# Redesigning an antibody Fv against a Roadblock/LAMTOR2 domain

An arginine near the end of the target chain lay at the heart of the binding site, surrounded by acidic, aromatic and aliphatic side chains from both halves of an antibody Fv. The target was a Roadblock/LAMTOR2 domain-containing protein from unclassified Nitrososphaerota, possibly a single domain of it. All structures and outcomes here were computed, and none was tested by experiment.

Target sequence: MGLSLINQMAQEYTLELDSLCNTVLNVNENIQAVSVINKQGRAVHKIARTGTGLPMQEQENEMLLMQAAITISMGRDFDEPLGEIGYVHVERKNLSLFSFPIGDYIVLVTSKAAIGSISLARKVATAVRRYKILP

Starting design: VH: QVQLVQSGAEVKKPGASVKVSCKASGYTFTDSFINWVRQAPGQGLEWMGEIKPEDGFTYYDEKFQGRVTMTRDTSISTAYMELSRLRSDDTAVYYCARRSALSPNGFPYWGQGTTVTVSS VL: DIQMTQSPSFLSASVGDRVTITCRASQSVRNYLAWYQQKPEKAPKRLIYKASTLQSGVPSRFSGSGSGTEFTLTISSLQPEDFATYYCQQYGGLPYTFGQGTKLEIK

The predicted pose of the binder on its target:
Amino acid sequence: MGLSLINQMAQEYTLELDSLCNTVLNVNENIQAVSVINKQGRAVHKIARTGTGLPMQEQENEMLLMQAAITISMGRDFDEPLGEIGYVHVERKNLSLFSFPIGDYIVLVTSKAAIGSISLARKVATAVRRYKILP
Amino acid sequence: QVQLVQSGAEVKKPGASVKVSCKASGYTFTDSFINWVRQAPGQGLEWMGEIKPEDGFTYYDEKFQGRVTMTRDTSISTAYMELSRLRSDDTAVYYCARRSALSPNGFPYWGQGTTVTVSS
Amino acid sequence: DIQMTQSPSFLSASVGDRVTITCRASQSVRNYLAWYQQKPEKAPKRLIYKASTLQSGVPSRFSGSGSGTEFTLTISSLQPEDFATYYCQQYGGLPYTFGQGTKLEIK
Repeated sequence: MGLSLINQMAQEYTLELDSLCNTVLNVNENIQAVSVINKQGRAVHKIARTGTGLPMQEQENEMLLMQAAITISMGRDFDEPLGEIGYVHVERKNLSLFSFPIGDYIVLVTSKAAIGSISLARKVATAVRRYKILP
Repeated sequence: QVQLVQSGAEVKKPGASVKVSCKASGYTFTDSFINWVRQAPGQGLEWMGEIKPEDGFTYYDEKFQGRVTMTRDTSISTAYMELSRLRSDDTAVYYCARRSALSPNGFPYWGQGTTVTVSS
Repeated sequence: DIQMTQSPSFLSASVGDRVTITCRASQSVRNYLAWYQQKPEKAPKRLIYKASTLQSGVPSRFSGSGSGTEFTLTISSLQPEDFATYYCQQYGGLPYTFGQGTKLEIK
């Protein structure tokens, strides 16, 4: 595989993840950030609205992403009897967090707290299903 | 060579249903998405919805929700769009179009179109 | 829904002219915009994607620019085969939407 073909494939992968994040961000104006997290718990892409950074150190943010990945991974132990996880919602006083499994990845969404969470989660889940992240 | 070949023209009466087929070749059918777009005579393009061939998941524009059904048969690499309770303003050319899962940059490949005429 | 408005709706021009077609989005679509050419009785053909990337096999006289809410398609020197209808399409948000089209005719 030539170097130019490898670069082209990397650019197309980045464009797909950017398109996914952008589509999800546009589901609702109260969504603050959208991250794609690999199965190792590391963010491989992120889009955020201006001025919506979390009041946390980068190390704390990384721990939050890892906890989301572990929660999904542990929950898969029950996939056979209960079916696959649709999404996980954590409601905090200052922030809503949603985790959506897609293949070996997780789409993590942060939004303003206490805003029509079930309707938001359903719309995001629909948008995420319109993507296929190829290995 | 990527190719999308659609079924032939249809003439229908109001209240009937129409089912248009779109046979794909030249790529792995389950690695991409099939969209349906229609164009009324002398009018612009109107996106109707999308199907994910891998698992059959569909997303419809709200204008068509309840009347449109998109399906596929992966064994013959064919997508289908069925529109029910037809009205005269459903007269249009119906296109299938492919978007890639890896490069979501609009629709690089289109079928030839299927003319559906709804008249009394 | 993100509304896409093209201008002009109709354009009359001569071979060799430079023409510009504008597309405006009702909210930002960043650079997730494509341009299509459609000739009578034919399916649309993608010319440009990601606002400014030229489709392989499309002549270099076609170019696209813009981001956010304002986009342009430029044909630097019209050829006889360029008389067609042109559409913009956003794919930055759901549902996907098209502009109403610009019909380009010979003067």

Binder residues are marked heavy or light, and unmarked residues belong to the target. Numbering runs sequentially along each chain and follows no antibody scheme.

1. The first variant changed heavy D to Q at position 31 and heavy Y to L at position 59. The aspartate had formed a salt bridge with K132, and the tyrosine had rested against T126 and R130. Predicted binding was about the same, so the starting design remained the running best. The glutamine only grazed K132, and the leucine kept contact with R130 alone. Backbone hydrogen bonds involving Y131 and K132 were also lost, suggesting some tolerance in this region.

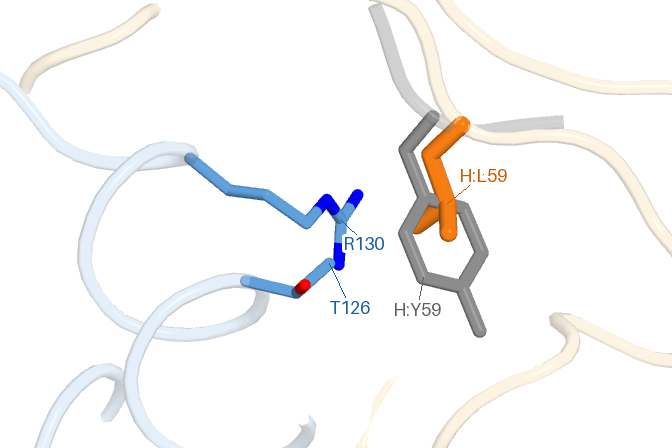
Heavy Y to L at position 59, with the old side chain in gray, the new one in orange, and target T126 and R130 in blue. Throughout, dashed lines are the polar contacts of just the one model drawn; the text follows the consensus of the predictions, so the two can differ.

2. Heavy T to Y at position 30 was paired with heavy A to R at position 101. Both original residues had met K132, the threonine through a backbone hydrogen bond and the alanine through packing. This variant was predicted to bind more weakly. It could not be placed reliably on the target. Repulsion between the new arginine and K132 was one possibility, but either change could have been responsible.

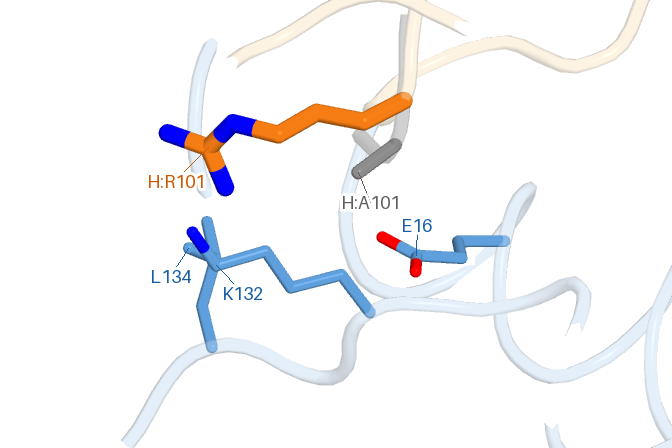
Heavy A to R at position 101, with target E16, K132 and L134.

3. Next came light S to K at position 28 and light L to K at position 94. The serine had brushed N26, while the leucine had nestled against T23, A127 and R130. Weaker binding was predicted, with no dependable binding arrangement. A lysine beside R130 may have traded hydrophobic packing for charge repulsion, although that change was not tested alone.

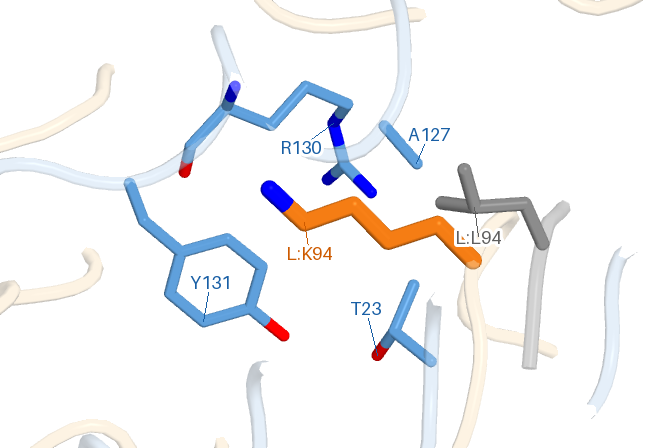
Light L to K at position 94, laid onto the earlier design's pose, with target T23, A127, R130 and Y131.

4. Two aromatic rings were replaced together, by heavy F to I at position 57 and heavy Y to N at position 59. Between them they had covered T126, R129 and R130 on a target helix. The variant was predicted to bind more weakly than the running best. Its contacts were uncertain, but the smaller side chains plausibly covered the helix less well.

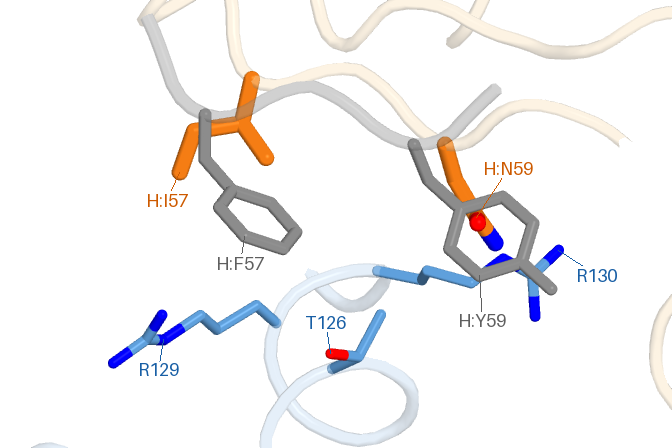
Heavy F to I at position 57 and Y to N at position 59, with target T126, R129 and R130.

5. Light Y to R at position 32 replaced a tyrosine that had hydrogen-bonded to the side chain and backbone of D18 and lain across D18, S19 and N22. Predicted binding weakened, and no clear pose emerged. Although arginine could in principle pair with D18, it probably could not reproduce the ring's fit against this helix.

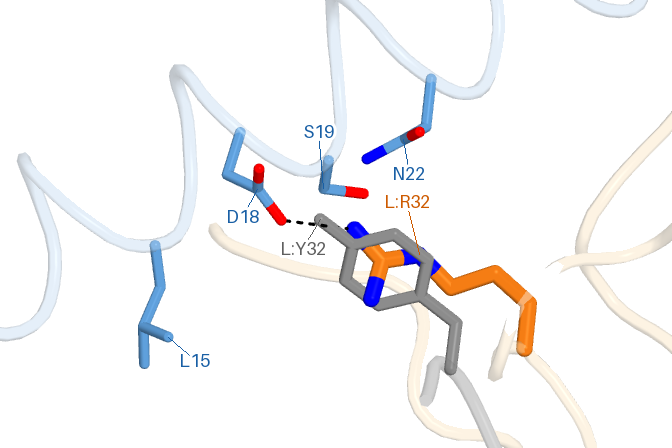
Light Y to R at position 32, with target L15, D18, S19 and N22.

6. Heavy F to Q at position 57 exchanged the ring lying on T126 and R129 for an amide. The result was predicted to bind more weakly. Its placement was too doubtful to assign contacts, but a flat nonpolar face likely suited the threonine methyl group and the arginine's hydrocarbon stem better.

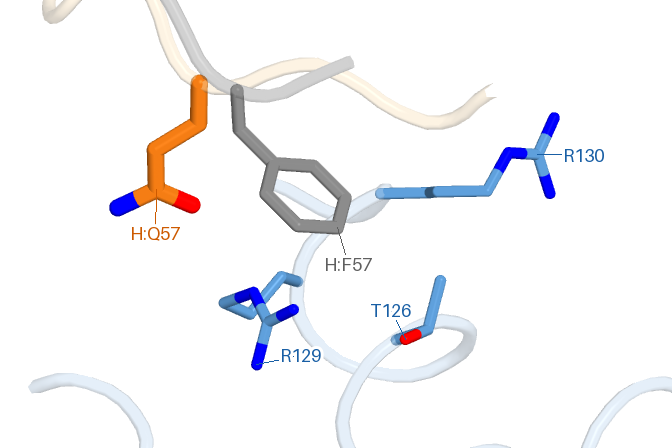
Heavy F to Q at position 57, with target T126, R129 and R130.

7. Heavy F to L at position 33 removed a ring that had pressed against R130, Y131 and K132. This variant was predicted to bind more tightly and became the running best. The leucine scarcely reached R130, and some neighboring contacts with R130 and K132 disappeared. However, heavy L102 gained packing with L15 and a backbone hydrogen bond with E16, and light K50 formed a salt bridge with E16. The smaller side chain may have let the Fv settle toward that target loop.

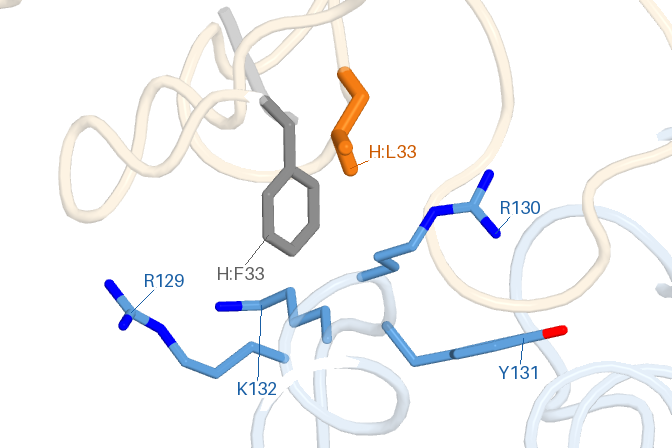
Heavy F to L at position 33, with target R129, R130, Y131 and K132.

8. With heavy L33 carried forward, heavy N to Y at position 105 was combined with light L to W at position 94. The asparagine had hydrogen-bonded to E16, and the leucine had leaned on R130. The pair was predicted to bind far more weakly and gave no trustworthy model of the complex. Either large ring may have crowded the interface.

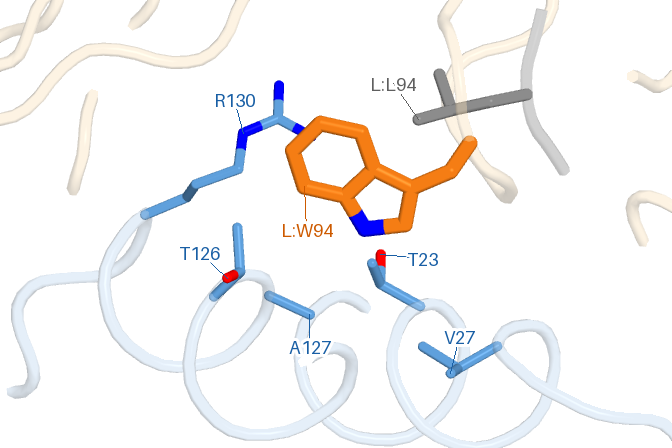
Light L to W at position 94, with target T23, V27, T126, A127 and R130.

9. Heavy L to V at position 102 shortened a residue that had reached Y13, L15, K132 and L134 while its backbone bonded to that of E16. The prediction was for weaker binding. Valine packed only against E16 and L134, and both the backbone bond and the bond from heavy N105 to E16 were lost. The short, beta-branched side chain apparently fitted poorly between the two target loops.

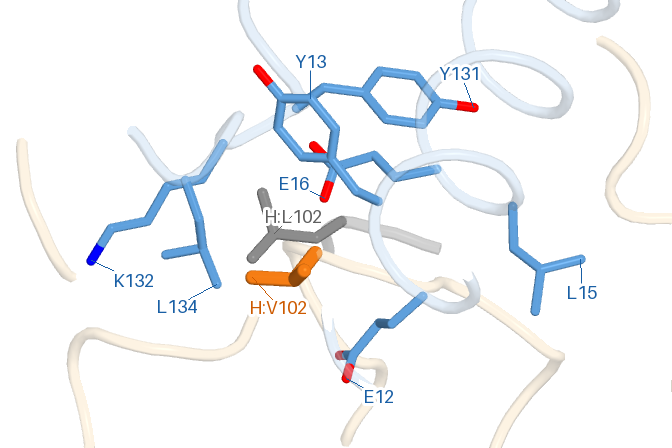
Heavy L to V at position 102, with target residues including Y13, L15, E16, K132 and L134.

10. Heavy R to D at position 99 accompanied heavy L to G at position 102. The arginine had hydrogen-bonded to the backbone of R130 while sitting near its positive charge, and the leucine had bridged the two target loops. Together the changes were predicted to tighten binding, and both entered the running best. The new residues only skimmed R130 and E16, respectively, and several hydrogen bonds were lost. Meanwhile, heavy K52 and heavy F57 closed against R130, and light L94 against T23. Relief of charge repulsion or a more flexible loop might have helped, but the two effects were not separated.

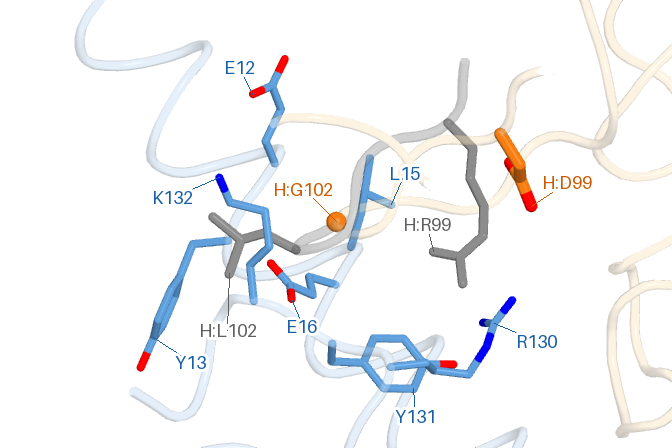
Heavy R to D at position 99 and L to G at position 102, with target residues including Y13, L15, E16 and R130.

11. Heavy K to Y at position 52 replaced a lysine that had lain along R130 and hydrogen-bonded to the backbones of R129 and Y131. Predicted binding fell sharply, leaving the pose unresolved. A slender lysine can reach backbone carbonyls at the end of a helix, a task for which a rigid ring was probably ill suited.

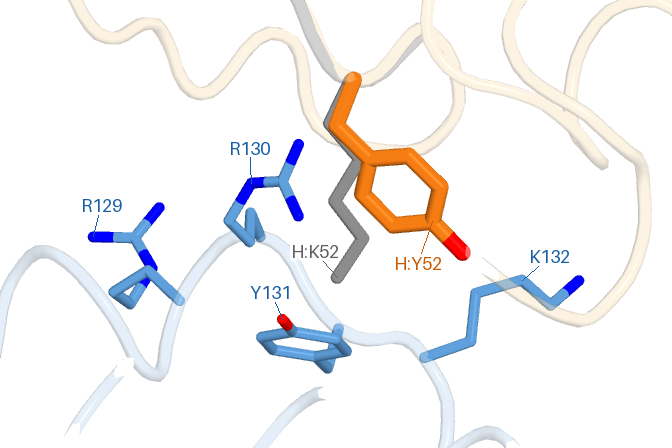
Heavy K to Y at position 52, laid onto the earlier design's pose, with target R129, R130, Y131 and K132.

12. Another variant joined heavy G to K at position 102 with light Y to Q at position 32. The glycine had hardly met E16, whereas the tyrosine had bonded to D18 and the S19 backbone and covered S19 and N22. The variant was predicted to bind more weakly. The lysine rested on E16 and L134, the glutamine hydrogen-bonded to S19 and N22, and light R30 gained packing, while heavy F57 left R130 and light L94 left T23. These mixed gains and losses did not clearly explain the outcome.

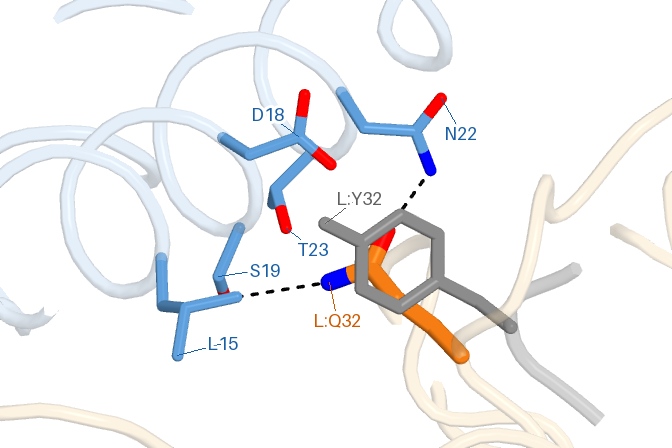
Light Y to Q at position 32, with target L15, D18, S19, N22 and T23.

13. Light G to Y at position 93 put a ring where glycine had made only glancing contact with N26. Much weaker binding was predicted, and the Fv found no convincing position. The turn may have needed glycine's small size or flexibility to keep the backbone of neighboring light G92 bonded to N22 and N26.

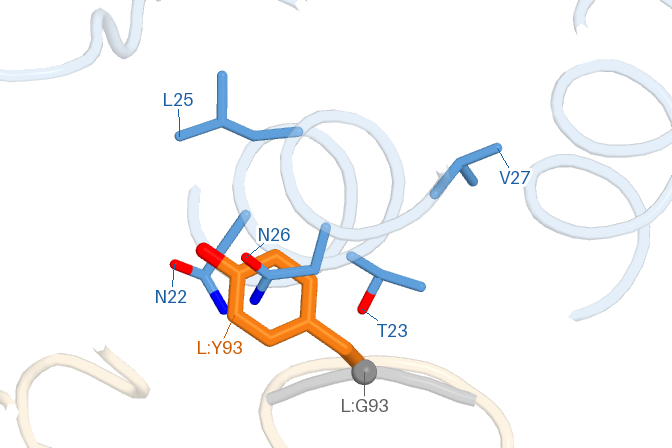
Light G to Y at position 93, laid onto the earlier design's pose, with target residues N22 through V27.

14. Heavy G to Y at position 102 added a side chain to a residue that had only brushed E16. This variant was predicted to bind more tightly, making it the running best. The tyrosine lay against E12, Y13, T14, L15, K132 and L134, and the backbone bond with E16 returned. Heavy T30 and heavy A101 regained backbone bonds with K132, and heavy D31 met Y13, although some packing on R130 and T23 was lost. The broad ring probably spanned the two target loops as glycine, valine and lysine had not.

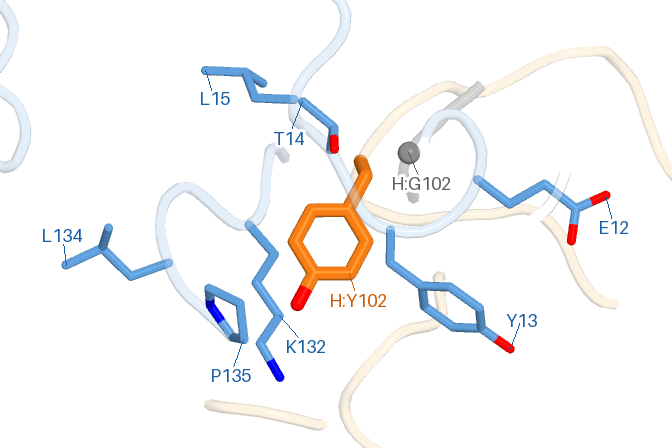
Heavy G to Y at position 102, with target residues including E12, Y13, T14, L15, K132 and L134.

15. Heavy F to Q at position 57 was tried again on this new background, where the ring still covered T126 and R129. Once more the variant was predicted to bind more weakly. The glutamine bonded to the T126 backbone and touched R129, but heavy D55 lost its salt bridge with R129, and heavy D31 and heavy L33 lost packing. Small gains at E16 and T23 apparently did not compensate. The ring may have helped hold R129 in place for that salt bridge.

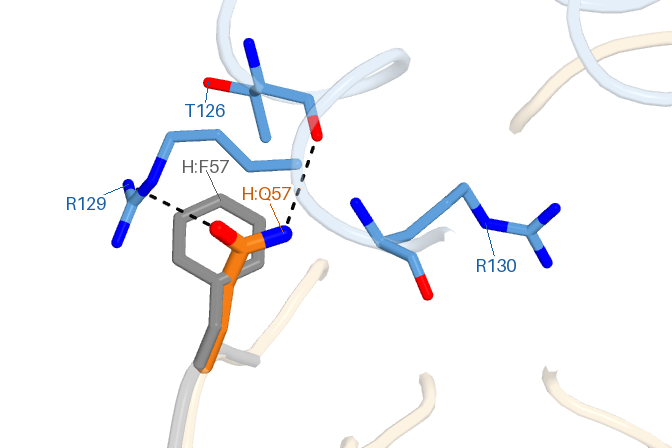
Heavy F to Q at position 57, beside target T126, R129 and R130.

16. Heavy D to R at position 99 was combined with light Y to F at position 32. The aspartate had made no lasting target contact, while the tyrosine had bonded to D18 and the S19 backbone and rested on S19 and N22. Predicted binding was essentially unchanged, so neither change was kept. The arginine again bonded to the R130 backbone near its like charge, and the phenylalanine covered D18, S19 and N22 without hydrogen bonds. Elsewhere, new hydrogen bonds to E12, E16 and K132 accompanied lost packing on T126 and R130. Neither the aspartate nor the hydroxyl appeared essential, though opposing effects could have canceled.

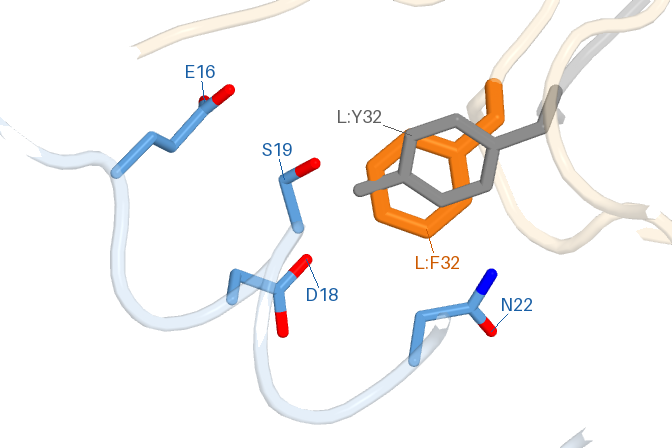
Light Y to F at position 32, with target E16, D18, S19 and N22.

The overall best was variant 14. It differed from the start by heavy F to L at position 33, heavy R to D at position 99 and heavy L to Y at position 102. It was predicted to bind far more tightly than the starting design, with moderate confidence in the modelled interface.

Final design: VH: QVQLVQSGAEVKKPGASVKVSCKASGYTFTDSLINWVRQAPGQGLEWMGEIKPEDGFTYYDEKFQGRVTMTRDTSISTAYMELSRLRSDDTAVYYCARDSAYSPNGFPYWGQGTTVTVSS VL: DIQMTQSPSFLSASVGDRVTITCRASQSVRNYLAWYQQKPEKAPKRLIYKASTLQSGVPSRFSGSGSGTEFTLTISSLQPEDFATYYCQQYGGLPYTFGQGTKLEIK

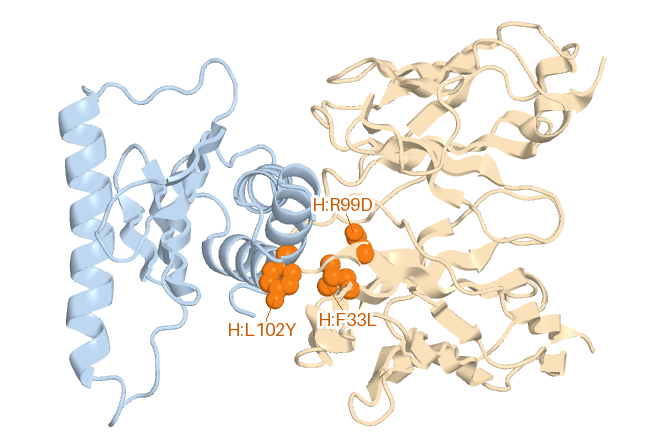
The final complex, with the target in pale blue, the binder in pale orange, and side chains that differ from the start as orange spheres.

The predictions favored a binder that surrounded R130 and also bridged the target loops bearing L15 and L134. Around R130, the best design used an acid at heavy 50, a hydrogen-bonding tyrosine at light 96 and a leucine at light 94, although the first two were never varied. Single changes supported leucine over phenylalanine at heavy 33, lysine at heavy 52 to reach the target backbone, phenylalanine at heavy 57 to cover T126 and R129, and tyrosine at heavy 102 to span the loops. The helix bearing D18 and N22 was best served by an aromatic ring at light 32 and glycine at light 93. The preferred charge at heavy 99 remained unsettled. The predictions disfavored a polar amide at heavy 57, valine at heavy 102, arginine at light 32, and bulky rings at heavy 52 or light 93. Paired changes also cast doubt on lysine or tryptophan at light 94.